# A nanobody meets an MDMPI C-terminal domain-containing protein

The target is an MDMPI C-terminal domain-containing protein from Thermomonosporaceae, possibly just one domain of it.

Target sequence: MDDGRTPELRLAALAAHLSARRLDVGLDSRGLRVRKAQAKGHVEDTISCRVRPEDGGRLWYFTSGGEPIAPADRVTDAAVFVLGHLAGEGR

Starting nanobody, numbered sequentially along the chain: QVQLVESGGGLVQVGGSLRLSCVVSGSVSNILIMGWYRQAPGKRREMVADILSDGRTIYAGSVKGRFTISRDNAKKTSYLQMNNVKPEDTGVYYCRLGSSRQYWGQGTQVTVSS

The predicted pose of the binder on its target:
């Protein structure tokens, strides 16, 4: 059993990595809210963590649009994605 | 200025085979994931296959054993080999690239005829 790697713990790990990179983060029952201030307002998203059935029960991070980011055991890759996602999403 | 260009779509007979290609043009560093998604009329877009940077592949249950995703890093290309196609495989197939951003192609139509 790998139950020690719950979605909540995985979101907390991602939050710590993003907070260390100066993003405004907030964890609640709906997921991990991430926000980056900009010259005119802010950019934000809510990251979820859930089982991806197609990947053998592994946990993954997803954007609010449901797009898969990375397996949750690759938290550093996920953090890089989220930073780029917030920086470039507003195109 | 990154573009994803799909090719290889078209009409294919039930039980037949088709190979889709997705070429990445432009400068992209740190490609984490390449994938294929599809959307049938009146349905939501669904994942078909993903291939991770470490080579691990992930398939939707409906295509496992019939479709194979692969990537050629030198050509910055992903391939979806579709074998033993079924009518339910009909739809628009979109290439996906995950790096520091998400990129999507414009889609290529696959139509499975009986």
């Amino acid at each position: 059993m790998d139950d020690g790697r719950t979605p909540e713990l995985r979101l907390a790990a991602l939050a710590a990595h993003l907070s260390a990179r100066r993003l405004d983060v907030g964890l609640d029952s709906r997921g991990l809210r991430v926000r980056k201030a900009q010259a005119k307002g802010h950019v934000e998203d809510t990251i979820s963590c859930r089982v991806r059935p197609e990947d053998g029960g592994r946990l993954w991070y997803f954007t609010s649009g449901g797009e898969p980011i990375a397996p949750a055991d690759r938290v550093t890759d996920a953090a890089v994605f989220v930073l780029g996602h917030l920086a470039g999403e507003g195109r | 200025q990154v573009q994803l260009v799909e090719s290889g779509g078209g009409l294919v007979q039930v039980g037949g085979s088709l190979r889709l290609s997705c070429v990445v043009s432009g400068s992209v560093s740190n490609i984490l994931i390449m994938g294929w998604y599809r959307q049938a009329p009146g349905k939501r877009r669904e994942m078909v296959a993903d291939i991770l940077s470490d080579g691990r592949t992930i398939y939707a249950g409906s295509v496992k054993g019939r479709f194979t995703i692969s990537r050629d890093n030198a050509k910055k290309t992903s391939y979806l080999q579709m074998n033993n196609v079924k009518p339910e495989d009909t739809g628009v197939y979109y290439c996906r690239l995950g790096s520091s951003r998400q990129y999507w192609g414009q889609g290529t139509q696959v139509t499975v005829s009986s």

Every structure and change in binding described here comes from computation, not from experiment.

## CDR2 and the target's Arg52–Trp60 stretch

The first design carries p.Ile58Asp. In the binder's CDR2, Ile58 rests against the target's Arg52, Glu54, Asp55 and Trp60. Predicted affinity for the target: much worse. The model can no longer place the binder with confidence. Aspartate probably fails twice over, removing a hydrophobic surface from the tryptophan and bringing negative charge toward the target's Glu54 and Asp55. A site ringed by charged residues can still call for a nonpolar side chain.

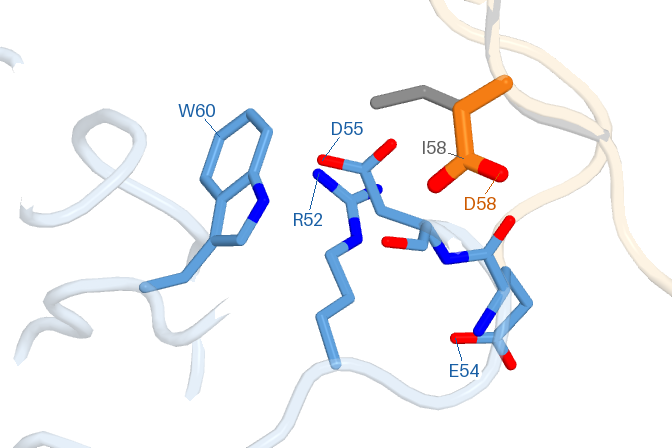
p.Ile58Asp laid onto the parent's pose beside target Arg52, Glu54, Asp55 and Trp60, with the old side chain in gray, the new one in orange and target residues in blue. Throughout, dashed lines are the polar contacts of just the one model drawn; some don't hold up in repeat predictions, and the text doesn't count them.

## CDR3 along the target's helix

Next comes p.Ser100His, in CDR3, where the serine only grazes the target's Phe81 and Gly84. The edit boosts predicted affinity, and this design becomes the parent sequence. His100 forms a backbone-to-backbone hydrogen bond with the target's Gly84. Since that bond doesn't involve the imidazole ring, the histidine may help indirectly, by settling the loop closer to the helix.

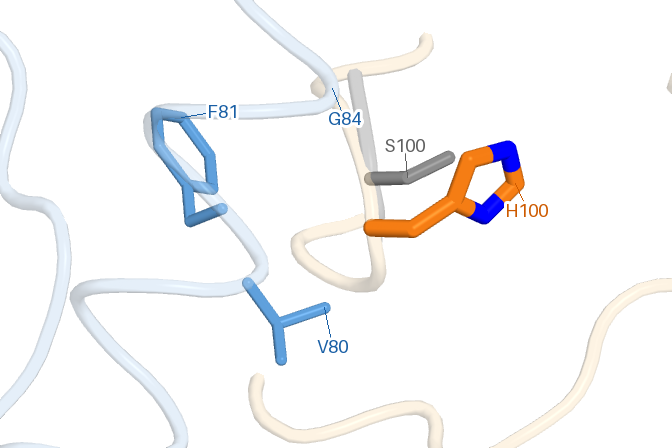
p.Ser100His with the target's Val80, Phe81 and Gly84.

## CDR1 and CDR2 around the target's Trp60

The edit p.Arg56Gln replaces a CDR2 arginine that forms a salt bridge with the target's Asp55 and lies against its Arg58, despite their shared positive charge. With glutamine here, the binder is predicted to grip the target far worse, and no reliable pose emerges. Glutamine is shorter and neutral, so it cannot keep the salt bridge. Any relief from repulsion by the target's Arg58 seems too small to compensate.

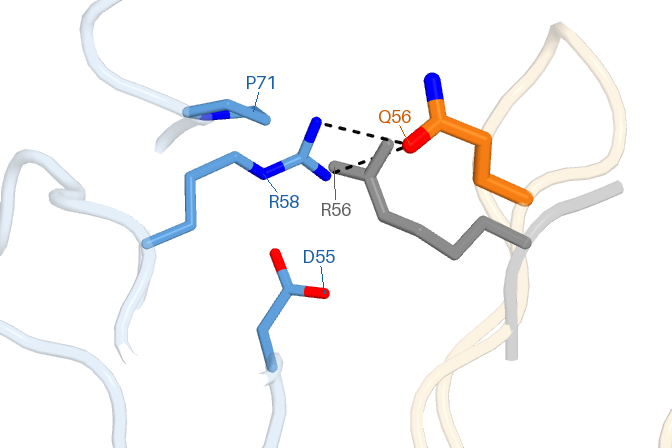
p.Arg56Gln with the target's Asp55, Arg58 and Pro71.

In CDR1, p.Ile33Val trims a side chain that sits against the target's Trp60. The variant is expected to associate less readily than the parent sequence. Val33 keeps no consistent contact with the target. Valine is just one methylene smaller and similarly hydrophobic, which suggests that the binder needs isoleucine's full reach to meet the indole ring.

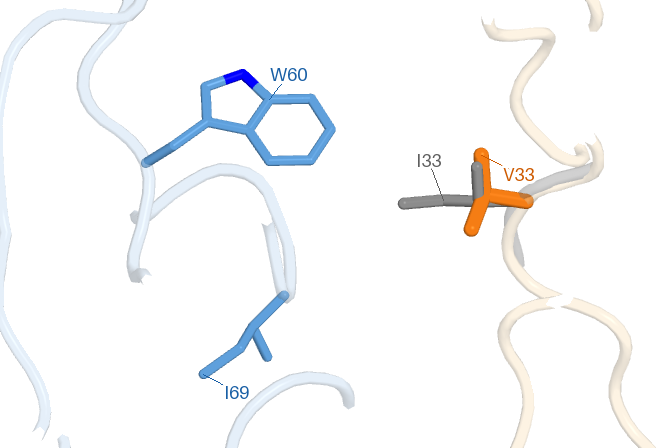
p.Ile33Val with the target's Trp60 and Ile69.

Next door, p.Leu32Met changes a leucine that, in the parent sequence, leans on the target's Ala70. On the prediction, I'd call this edit a loser for binding. Met32 lies against the target's Asp77 instead, and over in CDR3 the binder's Gln102 loses touch with the target's Phe81. The longer, more flexible side chain may seat the binder a little differently, at a cost elsewhere in the interface.

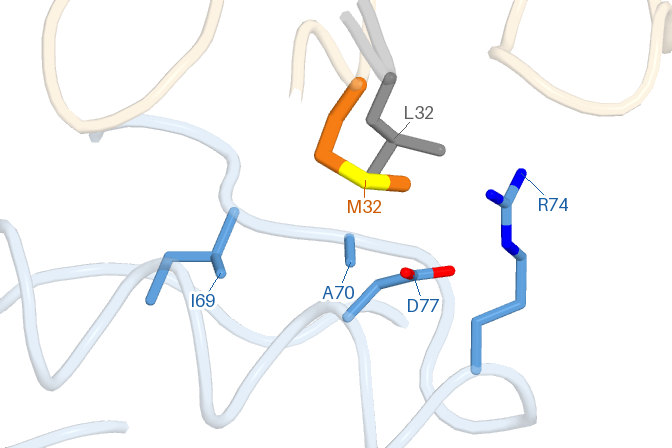
p.Leu32Met with the target's Ile69, Ala70, Arg74 and Asp77.

Back in CDR2, p.Arg56Lys puts another basic residue in place of the arginine that pairs with the target's Asp55 and lies along its Arg58. Given this edit, modelled affinity drops sharply, and the binder's placement becomes uncertain. Positive charge alone is evidently not enough. Arginine ends in a flat guanidinium group that can donate several hydrogen bonds and stack on another arginine, and lysine's compact amine is probably a poor substitute in both roles.

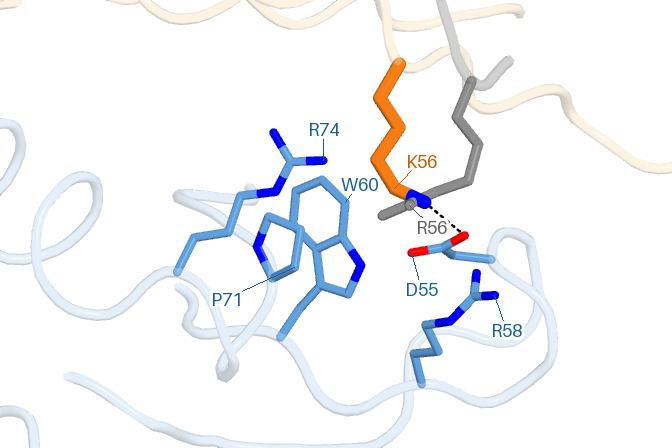
p.Arg56Lys with the target's Asp55, Arg58, Trp60, Pro71 and Arg74.

With p.Leu32Asp, an acid replaces the CDR1 leucine that touches the target's Ala70. Predicted affinity: worse, with no dependable pose to inspect. The target's Arg74 is nearby and might seem a good partner, but so is its Asp77, and a carboxylate offers little to an alanine methyl group. Taken with methionine, this suggests that both nonpolar character and leucine's branched shape matter here.

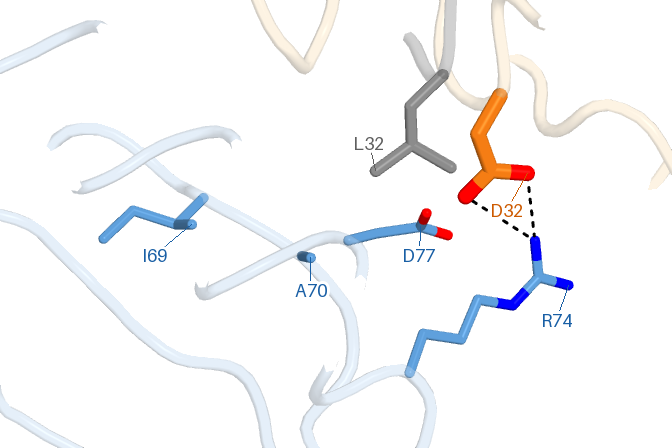
p.Leu32Asp with the target's Ile69, Ala70, Arg74 and Asp77.

The following design, p.Ile33Glu, puts an acid where the binder's isoleucine meets the target's Trp60. It severely compromises predicted affinity, and the model settles on no clear arrangement. Glutamate has enough length, but it would have to shed water from its charge among the target's nonpolar Trp60, Pro68, Ile69 and Phe81. That may explain why it costs more than valine, which merely falls short.

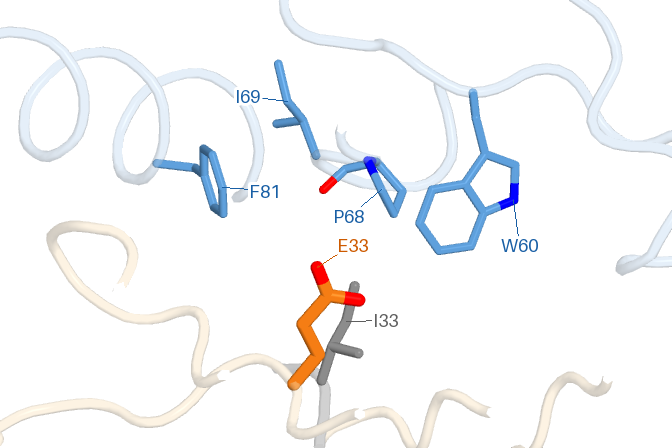
p.Ile33Glu with the target's Trp60, Pro68, Ile69 and Phe81.

In CDR2, p.Leu52Phe enlarges a side chain nestled against the target's Trp60 and Pro71. With this edit, the modelled binder holds the target far worse and finds no trustworthy pose. Aromatic rings often pair well with tryptophan and proline, but only when there is room. The likely trouble is that a rigid phenyl ring doesn't fit the space leucine fills.

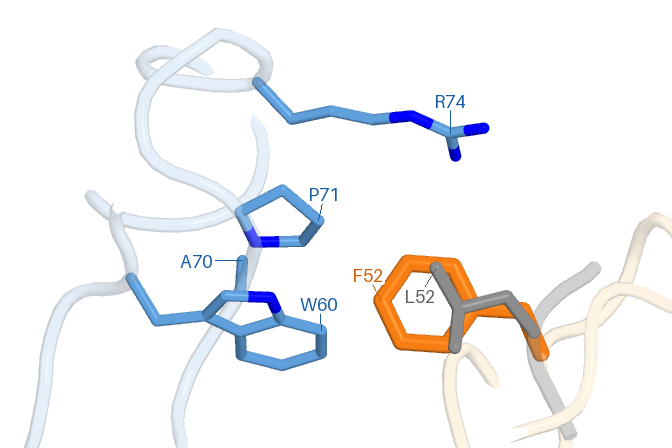
p.Leu52Phe with the target's Trp60, Ala70, Pro71 and Arg74.

Then p.Asp50Trp replaces the CDR2 aspartate that makes a salt bridge to the target's Arg52. This variant is computed to associate far less readily than the parent sequence, and its position on the target is unresolved. Tryptophan can in principle stack against arginine, but here it removes the complementary charge and probably crowds the neighboring side chains as well.

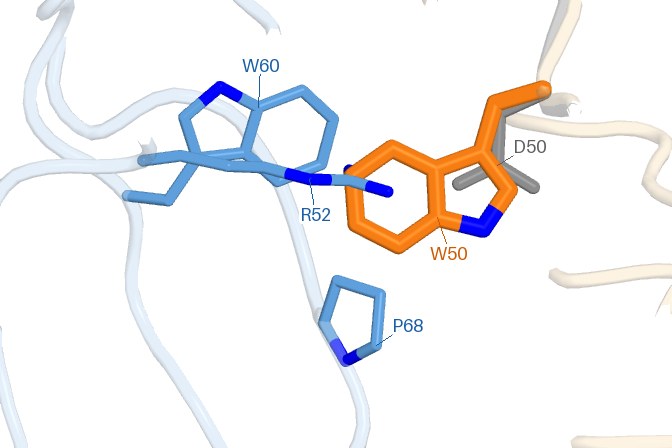
p.Asp50Trp laid onto the parent's pose, with the target's Arg52, Trp60 and Pro68.

## CDR3 and the target's C-terminal end

The edit p.Ser99Tyr swaps a CDR3 serine that only brushes the target's Phe81. Going by the model, I'd call it a winner for binding, and it joins His100 in the parent sequence. Tyr99 itself still hardly reaches Phe81, but the binder's His100 gains a backbone hydrogen bond with the target's His85. The tyrosine's own contacts don't explain the gain, which may come from a change in how the loop sits.

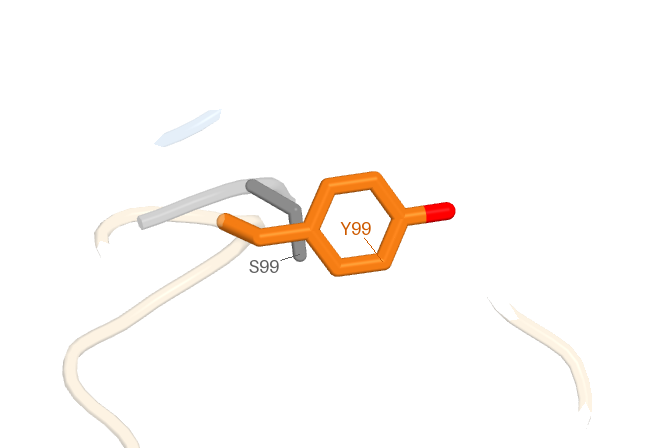
p.Ser99Tyr, with no target residue close enough to be drawn.

Farther along the loop, p.Arg101Gly removes a binder arginine that sits near another positive charge, the target's Arg91. With this change, predicted affinity rises substantially, and the edit is carried forward in the parent sequence. Gly101 makes a backbone-to-backbone hydrogen bond with the target's Phe81. The binder's Tyr103 now lies against the target's Glu89 and Gly90, and its Arg96 against the target's Pro68, although His100 gives up its bond to the target's His85.

Glycine probably both relieves the repulsion and lets the backbone approach the helix more closely. This one edit cannot separate the two effects.

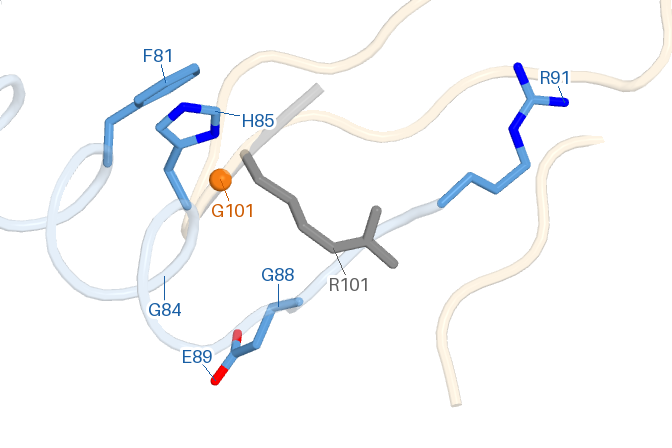
p.Arg101Gly with the target's Phe81, Gly84, His85, Glu89 and Arg91.

The next design, p.Tyr103Asp, replaces the binder ring that now rests on the target's Glu89 and Gly90. Predicted affinity: much worse. Asp103 has no lasting contact with the target, and the losses spread. The binder's Arg96 no longer touches or hydrogen-bonds to the target's Pro68, and its framework residue Met47 parts from the target's Glu54. A small acid likely gives up the ring's broad surface while repelling Glu89, unsettling the whole pose.

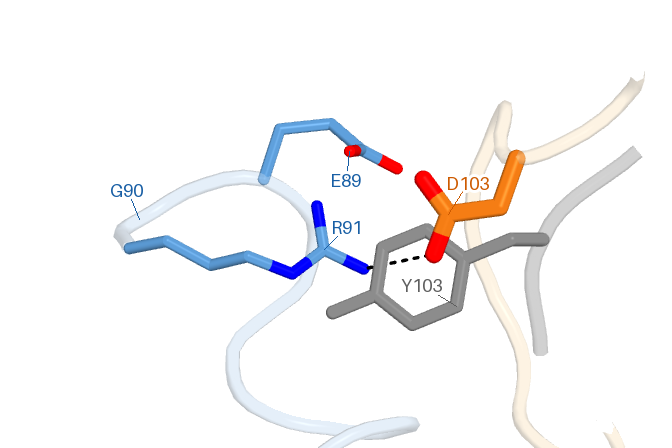
p.Tyr103Asp with the target's Glu89, Gly90 and Arg91.

## CDR2 and the target's charged patch

With p.Arg56Tyr, an aromatic residue replaces the binder arginine that engages the target's Asp55 and Arg58. The edit compromises predicted affinity, though less severely than glutamine or lysine did against their parent sequence. Tyr56 lies against Asp55 and hydrogen-bonds to it, but the salt bridge and the contact with Arg58 are gone. A long, flat side chain with a hydrogen-bond donor seems to recover part of what arginine supplies.

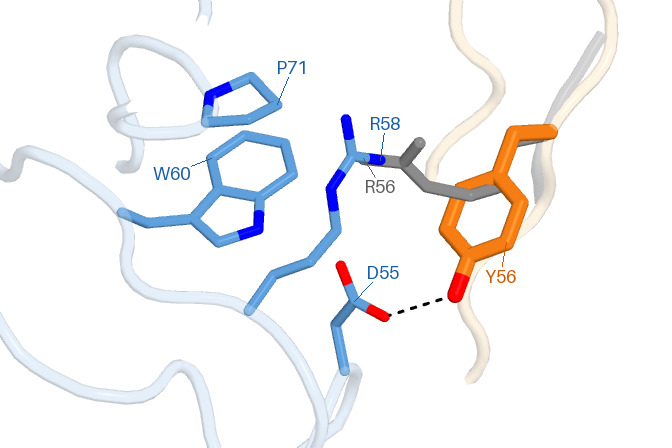
p.Arg56Tyr with the target's Asp55, Arg58, Trp60 and Pro71.

The edit p.Asp50Glu lengthens the binder acid that pairs with the target's Arg52. With it, the binder is predicted to grip about the same, and the parent sequence keeps aspartate. Glu50 preserves the salt bridge, while the binder's His100 picks up contact and a hydrogen bond with the target's Glu89, to no net benefit. Set beside tryptophan, this suggests that the position needs an acid but has some tolerance for length.

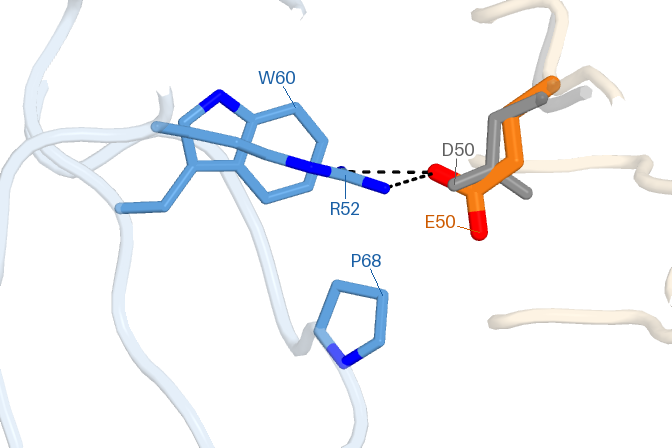
p.Asp50Glu with the target's Arg52, Trp60 and Pro68.

At the edge of CDR2, p.Tyr59His changes a residue that only skims the target's Glu54. The variant is expected to associate about as readily as the parent sequence, and the edit is not kept. His59 is just as loosely in touch with Glu54, so the choice between these rings probably matters little.

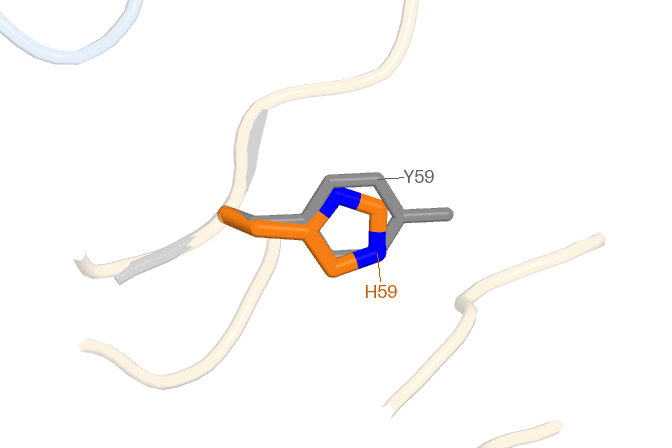
p.Tyr59His, with no target residue close enough to be drawn.

## The whole interface

The best design is p.Ser99Tyr/p.Ser100His/p.Arg101Gly. It is predicted to bind far better than the starting nanobody, and its interface is modelled with confidence.

Its sequence: QVQLVESGGGLVQVGGSLRLSCVVSGSVSNILIMGWYRQAPGKRREMVADILSDGRTIYAGSVKGRFTISRDNAKKTSYLQMNNVKPEDTGVYYCRLGYHGQYWGQGTQVTVSS

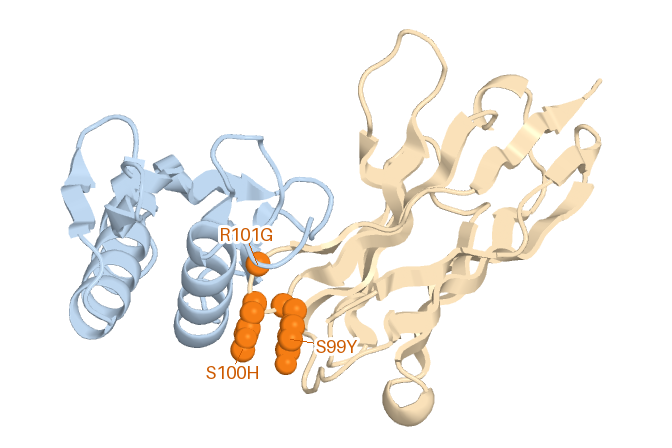
The whole final complex, with the target in pale blue, the binder in pale orange and the side chains that differ from the start as orange spheres.

The predictions favor closely fitted aliphatic side chains around the target's Trp60. The binder's Ile33, Leu52 and Ile58 all touch that ring, while its Leu32 covers the target's Ala70 and Asp77. Beside this core, they favor an acid at binder position 50, either aspartate or glutamate, for the target's Arg52, and specifically arginine at position 56 for the target's Asp55.

In CDR3, where all the predicted gains arise, the model favors a loop that lies close to the target's helix. Tyr99 seems to help indirectly, His100 ends up against the target's Val80, and Gly101 bonds to the backbone of its Phe81. Tyr103 supplies a broad ring for the target's Glu89 and Gly90.

The predictions argue against acids at binder positions 32, 33, 58 and 103, large rings at 50 and 52, and arginine at 101, near the target's Arg91. They also warn that conservative-looking swaps can be costly on this target: valine for Ile33, methionine for Leu32 and lysine for Arg56 all weaken modelled binding.